# Designing a minibinder against FlbT

The target is the flagellar biosynthesis repressor FlbT from Pleomorphomonadaceae.

Target sequence: MKKPIQLVIRAGERFFVNGAVIRFAQKTPIELMNDAVFLLEQHVLHAEDTTTPLRQLYFSVQAMLIDPANRQPAETLYLGLHTSLLTAVRSPELRAGLLDIGMLVSDGRLVDALKAIRALYPVEAAILGASPADPMPSGKEFSDDCSKRDARRGRVAATY

Starting binder sequence: MEKIKKKEDDEEKIKRKKEKKKEEKKLKKLSKNNVRMLFTFAKLFGGGKFKVPEKEFMKKNIKYWSKLINYDPD

The predicted pose of the binder on its target:
């Protein structure tokens, strides 16, 4: 059964849908009456915040979604990152997630792939903090969440 | 018999450690190449607004690849 998707777009924020980029001057509730591929500004990762391998992977998939005209370079970057991650990662949970992400991207389900990558962020954080060679300091959060980088809005992920 | 088995176990342990280090070095080189490609992509598609110096970007983004590669769940 197809249910409309209800979204509220904040004033001045962008909505990315099917290759179009729309900015709303005022807070605007909308209803997507059928299935569409979209991304909200609050889920956009900025290039300067790609400090972990999974965030780098996220950025490559995001670029494939946001700018279809430049999909080939973004897909090349994605494939390199995904292959390197699968080769490097020994965590069973990360490996399973990476395989799922690979299938989603191969099926063209880019929004679902972005969600799957975000779901792995806590697993990555635990590993990066637990590394015996160079452990993360206690209490040091990943501060590269894009919502905390408002001063860097002009550094959007290569899209407008 | 036990002395021979212990010698074989020690040799296998050394071989596995050596192979692991070789793989880690290879993966670190691959990760460096991937991060450089990411930097190039970010500069190209940032429309002049991406101003992070290459050296800073590479250092920041490679750090966690090394941690991920070295992680042993066992």
């Amino acid at each position: 059964m197809k249910k409309p998707i209800q979204l509220v777009i904040r004033a001045g924020e962008r909505f990315f849908v099917n290759g179009a980029v729309i900015r709303f001057a005022q807070k605007t509730p909308i209803e997507l009456m059928n299935d569409a591929v979209f991304l909200l500004e609050q889920h956009v990762l900025h290039a300067e915040d790609t400090t972990t391998p999974l965030r780098q992977l996220y950025f490559s998939v995001q670029a494939m979604l946001i700018d279809p005209a430049n999909r080939q370079p973004a897909e090349t970057l994605y494939l390199g990152l995904h292959t390197s991650l699968l080769t490097a990662v020994r965590s069973p949970e990360l490996r399973a997630g990476l395989l799922d992400i690979g299938m989603l991207v191969s099926d063209g389900r880019l929004v679902d792939a972005l969600k799957a990558i975000r779901a792995l962020y806590p697993v990555e954080a635990a590993i990066l903090g637990a590394s015996p060679a160079d452990p993360m300091p206690s209490g040091k959060e990943f501060s590269d969440d894009c919502s905390k980088r408002d001063a860097r809005r002009g550094r959007v992920a290569a899209t407008y | 018999m036990e002395k021979i088995k212990k010698k074989e176990d020690d040799e296998e342990k050394i071989k596995r450690k050596k192979e692991k280090k070789k793989e880690e070095k290879k993966l670190k080189k691959l990760s460096k190449n991937n991060v450089r490609m990411l930097f190039t992509f970010a500069k190209l598609f940032g429309g002049g607004k991406f101003k992070v110096p290459e050296k800073e970007f590479m250092k920041k983004n490679i750090k966690y690849w090394s941690k991920l590669i070295n992680y042993d769940p066992d």

All structures and effects on binding described here are computed predictions rather than measurements.

## Round 1

The first mutations are Leu27 to Gln and Leu30 to Met, in the binder's first helix. Leu27 rests on the target's Thr87 and Ala88, while Leu30 grazes Ser84. Is this variant a better predicted binder than the baseline, the best design so far?

No, they are on par, and the baseline stays. Gln27 only brushes Ala88, but Met30 lies against Ser84 and Ala88, so a loss and a gain may cancel.

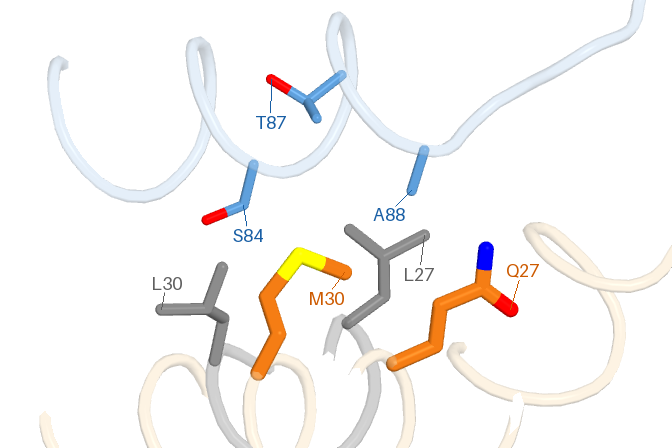
Leu27 to Gln and Leu30 to Met near target Ser84, Thr87 and Ala88, with old side chains gray, new ones orange and target residues blue. In every panel, a dashed line is a polar contact in that particular model; some don't hold up in repeat predictions, and the text doesn't count them.

## Round 2

Asn34, in the first helix, hydrogen-bonds to the target's Ser84 and Gly80 backbone and packs against Leu81. What happens to binding with Asn34 to Asp?

Predicted binding deteriorates sharply. Asp34 keeps only the Ser84 bond, and binder residues 38, 41 and 45 each lose a contact. Asparagine can donate a hydrogen bond to a backbone carbonyl and aspartate cannot, which probably explains the damage.

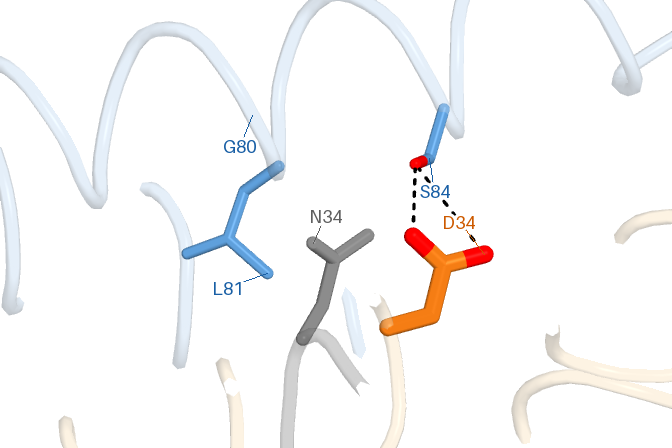
Asn34 to Asp beside target Gly80, Leu81 and Ser84.

## Round 3

Phe57, in the binder's second helix, lightly touches the target's Ala47 and Thr50. Would Phe57 to Met loosen the grip?

Yes, it is predicted to loosen. Met57 packs against Thr50, but the binder's Phe41 loses target Leu77, and its Phe45 trades Asn70 and Pro73 for Ile66. The ring may help position the binder's helices.

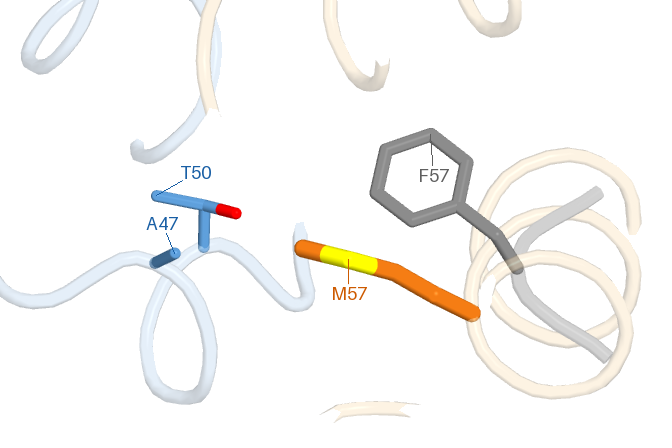
Phe57 to Met beside target Ala47 and Thr50.

## Round 4

Leu68, in the second helix, sits against the target's Pro53, Val89 and Ile127, and Tyr71, in the following loop, also meets Ile127. Is binding enhanced by Leu68 to Lys with Tyr71 to His?

No, predicted binding is greatly diminished, and the binder cannot be placed reliably. A charge on this hydrophobic patch is a plausible cause, though the histidine may share the blame.

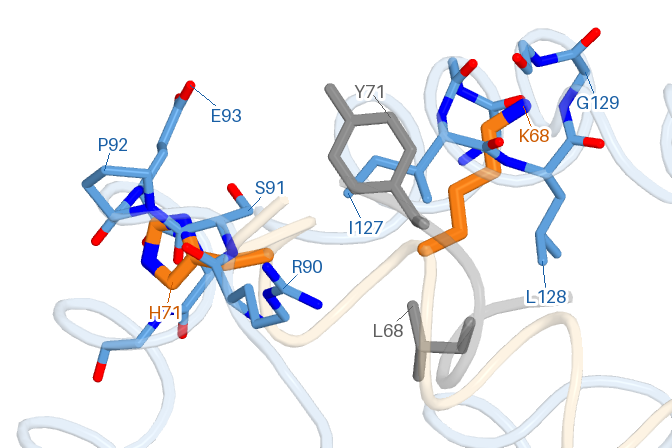
Leu68 to Lys and Tyr71 to His, overlaid on the baseline pose, near target Arg90, Leu94, Ile127 and Leu128.

## Round 5

The binder's Leu27 lies on target Thr87 and Ala88, and Phe50, in the loop between the helices, covers target Ala47 and Glu48. Does Leu27 to Phe with Phe50 to Ala make a better binder?

No, a much poorer one is predicted. Neither new residue holds a consistent contact, and the binder's Phe41 and Phe45 lose packing. Alanine may be too small or phenylalanine too bulky; the pairing leaves this open.

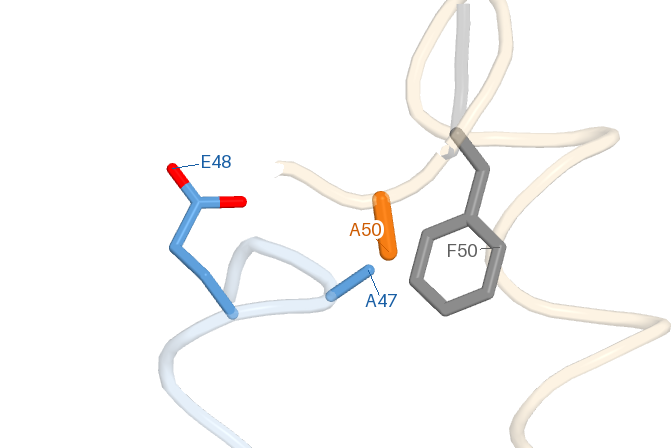
Phe50 to Ala beside target Ala47 and Glu48.

## Round 6

Val35, in the first helix, grazes the target's Gln56, as the binder's Phe57 does Ala47 and Thr50. How does binding respond to Val35 to Leu with Phe57 to Met?

Modelled binding deteriorates. Leu35 still only skims Gln56, and Met57 now meets Glu48. The binder's Leu38 gains target Thr50 while its Phe45 loses Pro73. Met57 is unfavorable alone, so it could account for the result.

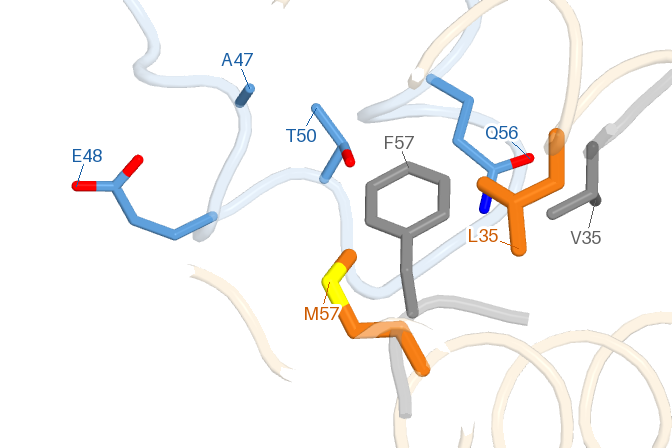
Val35 to Leu and Phe57 to Met near target Ala47, Glu48, Thr50 and Gln56.

## Round 7

Asn61, in the second helix, hydrogen-bonds to the target's Thr50 and Gln56. Would Asn61 to Gln cost the binder grip?

Yes, a looser grip is expected. Gln61 still bonds to Gln56 but exchanges Thr50 for packing and a backbone hydrogen bond at Thr51. The extra carbon seems to carry the amide past its best position.

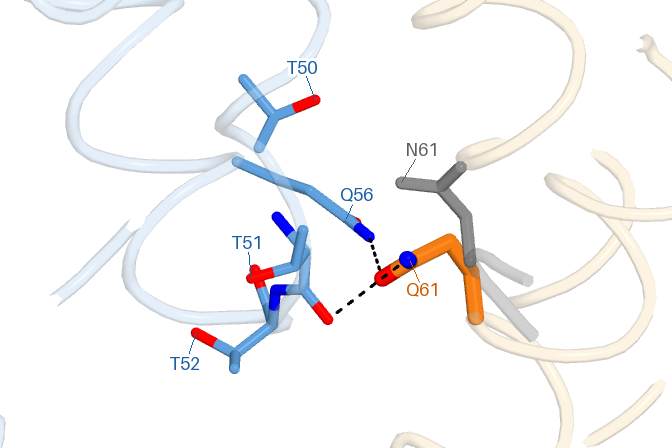
Asn61 to Gln among target Thr50, Thr51, Thr52 and Gln56.

## Round 8

Lys67, in the second helix, leans on the target's Leu128. Does Lys67 to Met enhance binding?

No, predicted binding is essentially unaltered, so lysine stays. Met67 also packs on Leu128, suggesting that this contact relies on the hydrocarbon chain more than the charge. New hydrogen bonds from the binder's Lys60 and Asn61 to the target backbone bring no net benefit.

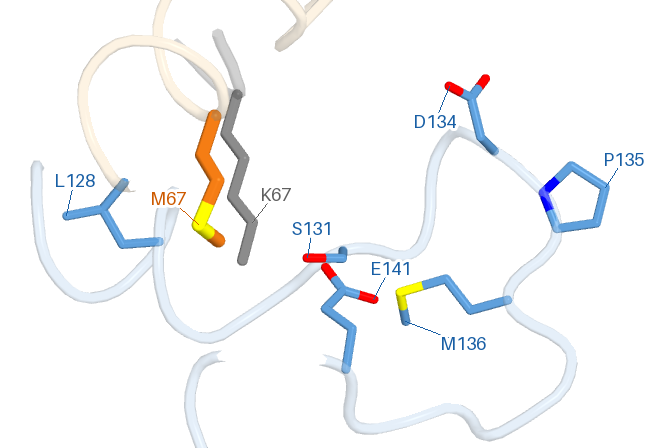
Lys67 to Met near target Leu128, Ser131 and Asp134.

## Round 9

The binder's Phe57 has only glancing contact with target Ala47 and Thr50. Does Phe57 to Ile give a better binder?

No, the prediction is a poorer one. Ile57 makes no lasting target contact, and the binder's Leu27 and Leu38 lose target Ala88 and Leu77, respectively. As with methionine, distant contacts change, hinting that the ring supports the binder's shape.

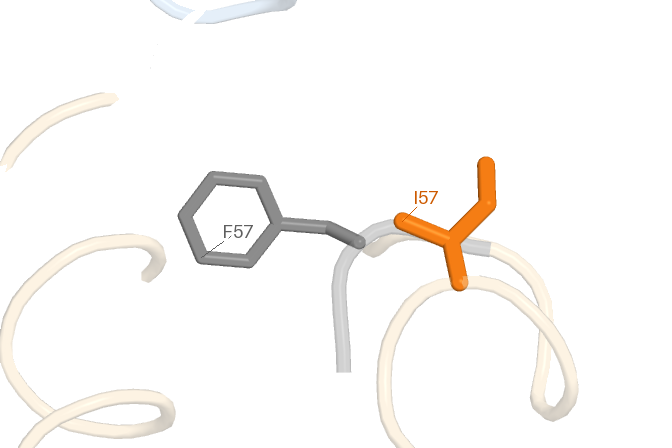
Phe57 to Ile, with the old binder overlaid on the new pose and no target residue near enough to draw.

## Round 10

Tyr64, in the second helix, spans the target's Thr51, Thr52 and Leu128. What does Tyr64 to Met do to binding?

Predicted binding stays level, and the baseline stands. Met64 retains only Leu128, so the ring's packing against the threonines appears dispensable.

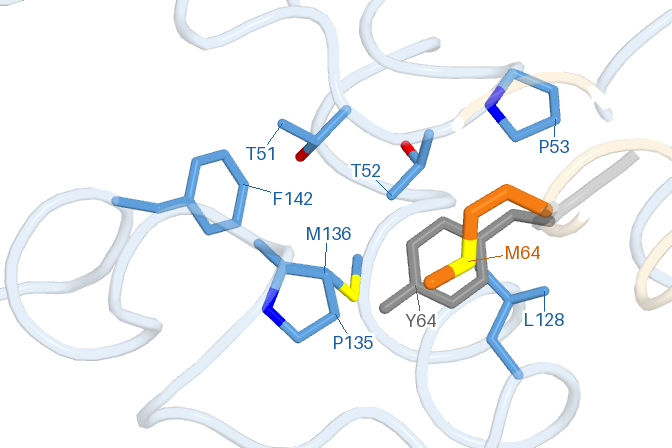
Tyr64 to Met near target Thr51, Thr52, Pro53 and Leu128.

## Round 11

The binder's loop residue Phe50 packs against target Ala47 and Glu48. Would Phe50 to Trp weaken its hold?

Yes, the modelled hold weakens. Trp50 keeps Ala47 but loses Glu48, perhaps because the larger ring fits this site less well.

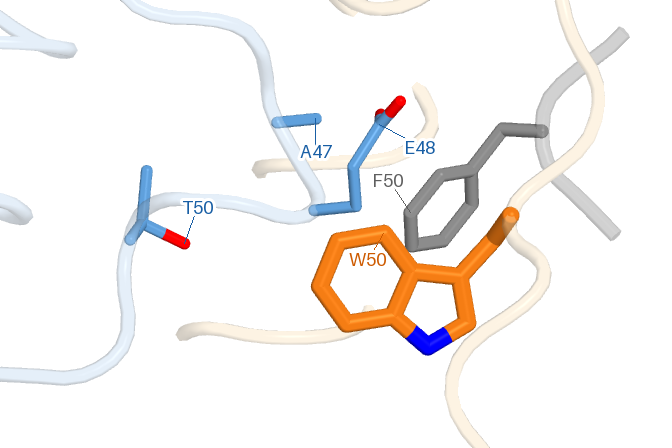
Phe50 to Trp beside target Ala47, Glu48 and Thr50.

## Round 12

The binder's Val35 just reaches target Gln56. Is binding enhanced by Val35 to Ser?

No, it is predicted to diminish. Ser35 has no stable target contact, and the binder's Phe45 loses target Pro73. These small changes explain little, though a polar residue here might pack less well within the binder.

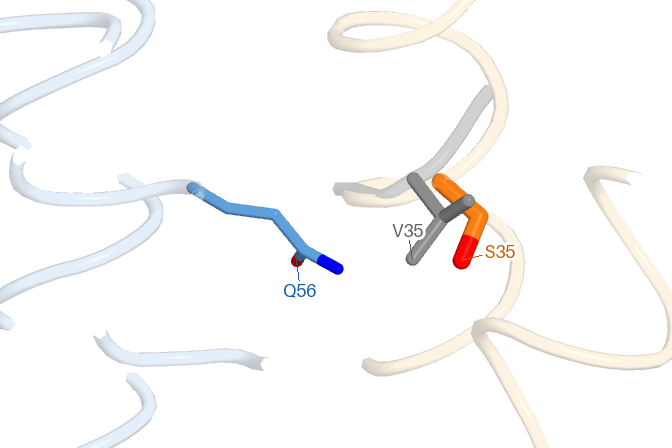
Val35 to Ser near target Gln56.

## Round 13

Ala42, in the first helix, makes faint contact with the target's Ala47. Is the Ala42 to Met version a better binder?

Yes, it is predicted to be better, and it becomes the baseline. Met42 packs against Ala47, Thr50 and Phe59. Its long, flexible, hydrophobic side chain probably fills space that alanine leaves empty, outweighing the contacts lost between binder Leu27 and target Ala88 and between binder Phe50 and target Glu48.

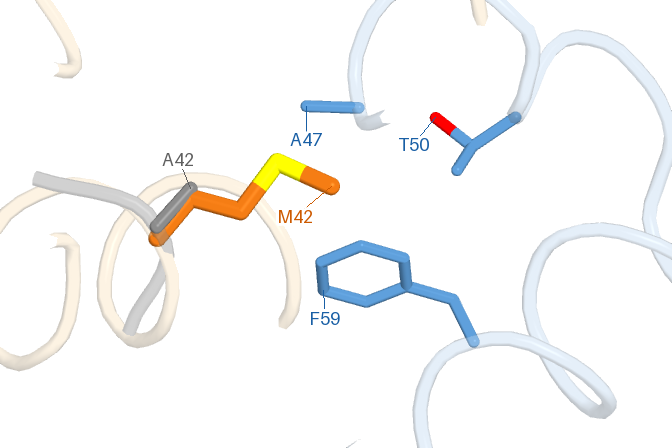
Ala42 to Met among target Ala47, Thr50 and Phe59.

## Round 14

In the new baseline, the binder's Tyr64 rests on target Thr52 and Leu128, and its Leu68 touches Pro53, Val89, Leu94, Glu124, Ile127 and Leu128. What happens with Tyr64 to Asn and Leu68 to Ile?

Predicted binding improves, and both mutations join Met42 in the baseline. Asn64 hydrogen-bonds to the Thr51 backbone and keeps Leu128, while Ile68 packs on Pro53, Ile127 and Leu128. The pose shifts, bringing the binder's Leu27 against target Thr87 and Ala88 at the cost of some contacts elsewhere. The new bond and a better fit may both help, but neither mutation can be credited alone.

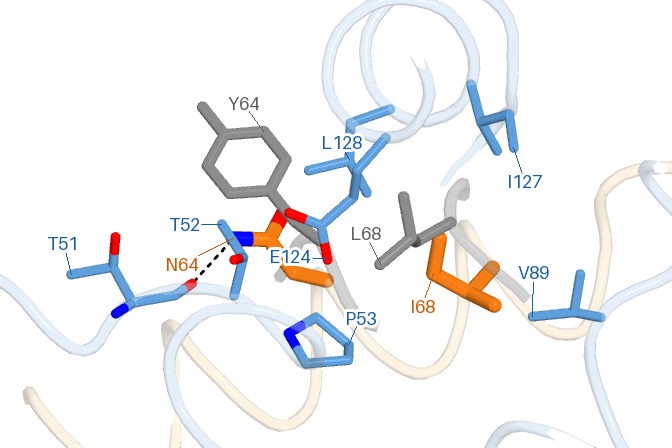
Tyr64 to Asn and Leu68 to Ile, with the old binder overlaid on the new pose, near target Thr51, Pro53, Ile127 and Leu128.

## Round 15

Val52, in the loop between the binder's helices, touches the target's Ala47 and Glu48. Would Val52 to Ile loosen the grip?

No, the computed grip stays the same, and valine remains. Ile52 meets the same two residues, so its extra carbon apparently adds nothing useful.

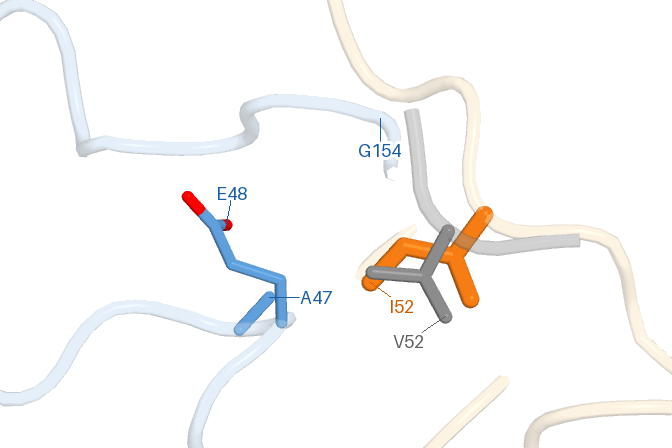
Val52 to Ile, with the old binder overlaid on the new pose, near target Ala47 and Glu48.

## Round 16

The binder's Asn70, ending the second helix, hydrogen-bonds to the target's Asp134 and Pro132 backbone. Does Asn70 to His enhance binding?

No, modelled binding is essentially unchanged, so asparagine stays. His70 keeps no regular target contact, suggesting that these bonds to a target loop contribute little.

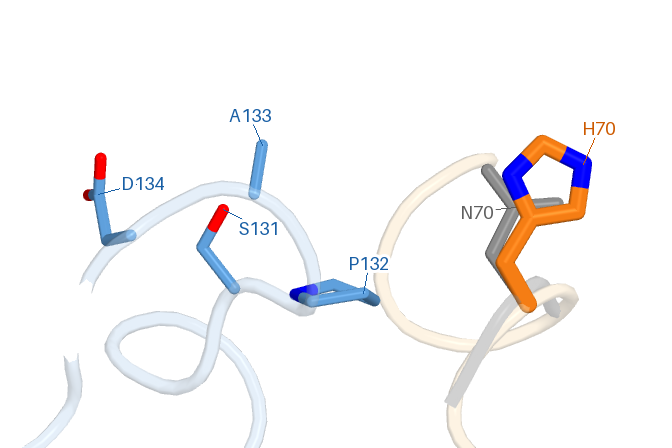
Asn70 to His near target Ser131, Pro132, Ala133 and Asp134.

## Round 17

The binder's Asn64 bonds to the backbone of target Thr51 and packs on Leu128. Does Asn64 to Gln make a better binder?

No, a poorer one is predicted. Gln64 keeps both contacts, but the pose shifts: binder residues 30, 37 and 65 gain packing while 27 and 52 lose some. The longer amide may hold its bond only by displacing the binder, though the contacts do not settle this.

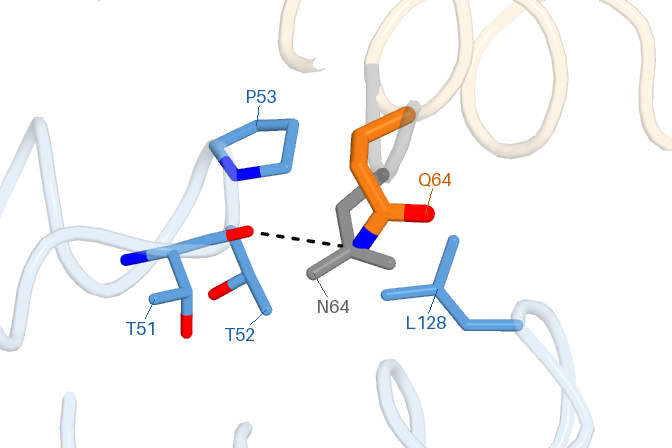
Asn64 to Gln near target Thr51, Thr52, Pro53 and Leu128.

## Round 18

Phe45, in the first helix, lies against the target's Asn70. How does Phe45 to Met affect binding?

Predicted binding stays level, and the baseline is kept. Met45 only brushes target residues, including Phe59 and Ala63, so a ring seems optional here.

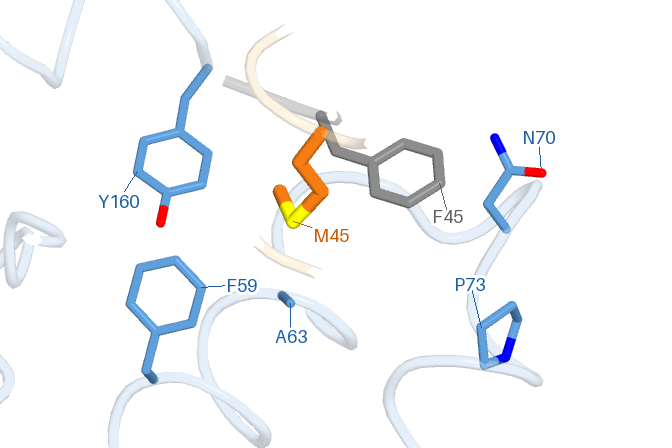
Phe45 to Met near target Phe59, Ala63, Asn70 and Pro73.

## Round 19

The binder's Ile68 packs on target Pro53, Ile127 and Leu128. Its Tyr71 contacts Ile127 and Ser131, with backbone hydrogen bonds to Arg90 and Ser131. Would Ile68 to Arg with Tyr71 to Trp lose grip?

Yes, the predicted grip is far looser, and no dependable pose emerges. As in round 4, a positive charge at this hydrophobic site is the likely problem, but position 71 changes both times, so neither mutation is isolated.

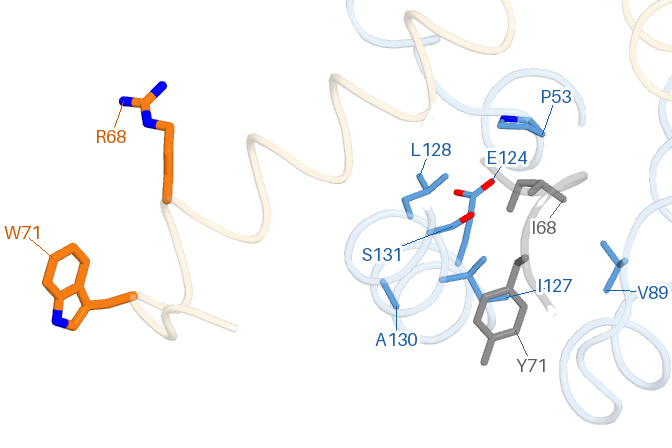
Ile68 to Arg and Tyr71 to Trp, overlaid on the baseline pose, near target Pro53, Val89, Ile127 and Leu128.

## The final design

The best design is the round 14 baseline, carrying Ala42 to Met, Tyr64 to Asn and Leu68 to Ile. It is predicted to bind far better than the start, with a confidently modelled interface.

Final binder sequence: MEKIKKKEDDEEKIKRKKEKKKEEKKLKKLSKNNVRMLFTFMKLFGGGKFKVPEKEFMKKNIKNWSKIINYDPD

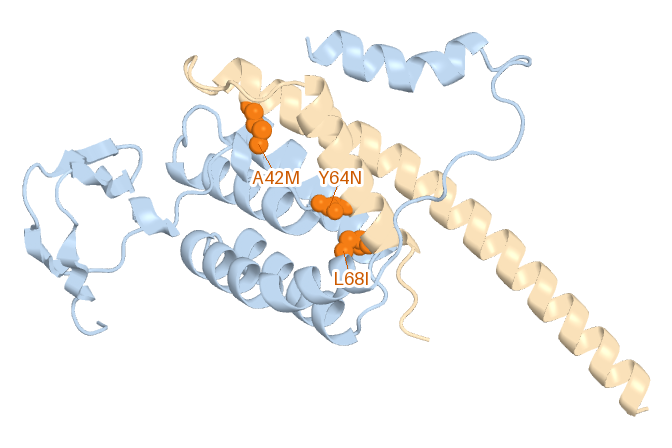
The final complex, with the target pale blue, the binder pale orange and the side chains that differ from the start as orange spheres.

## What FlbT wants from a binder

On the binder's first helix, the predictions favor a long hydrophobic residue, Met42, against target Ala47, Thr50 and Phe59, and a neutral amide, Asn34, at target Gly80 and Ser84. On the second, they favor short amides: Asn61 at the target's Thr50 loop and Gln56, and Asn64 at Thr51, paired with Ile68 on Pro53, Ile127 and Leu128.

The binder's Phe41, on target Phe59, Pro73 and Leu77, and its Trp65, on Pro53, Ser84 and Leu85, supply broad aromatic contacts, though neither is varied. The predictions also favor keeping the binder's Val35, Phe50 and Phe57, while its positions 45, 52, 67 and 70 tolerate the substitutions tried.

They argue against aspartate at binder position 34, glutamine at 61 or 64, tryptophan at 50, serine at 35, methionine or isoleucine at 57, and a positive charge at 68 combined with replacing Tyr71.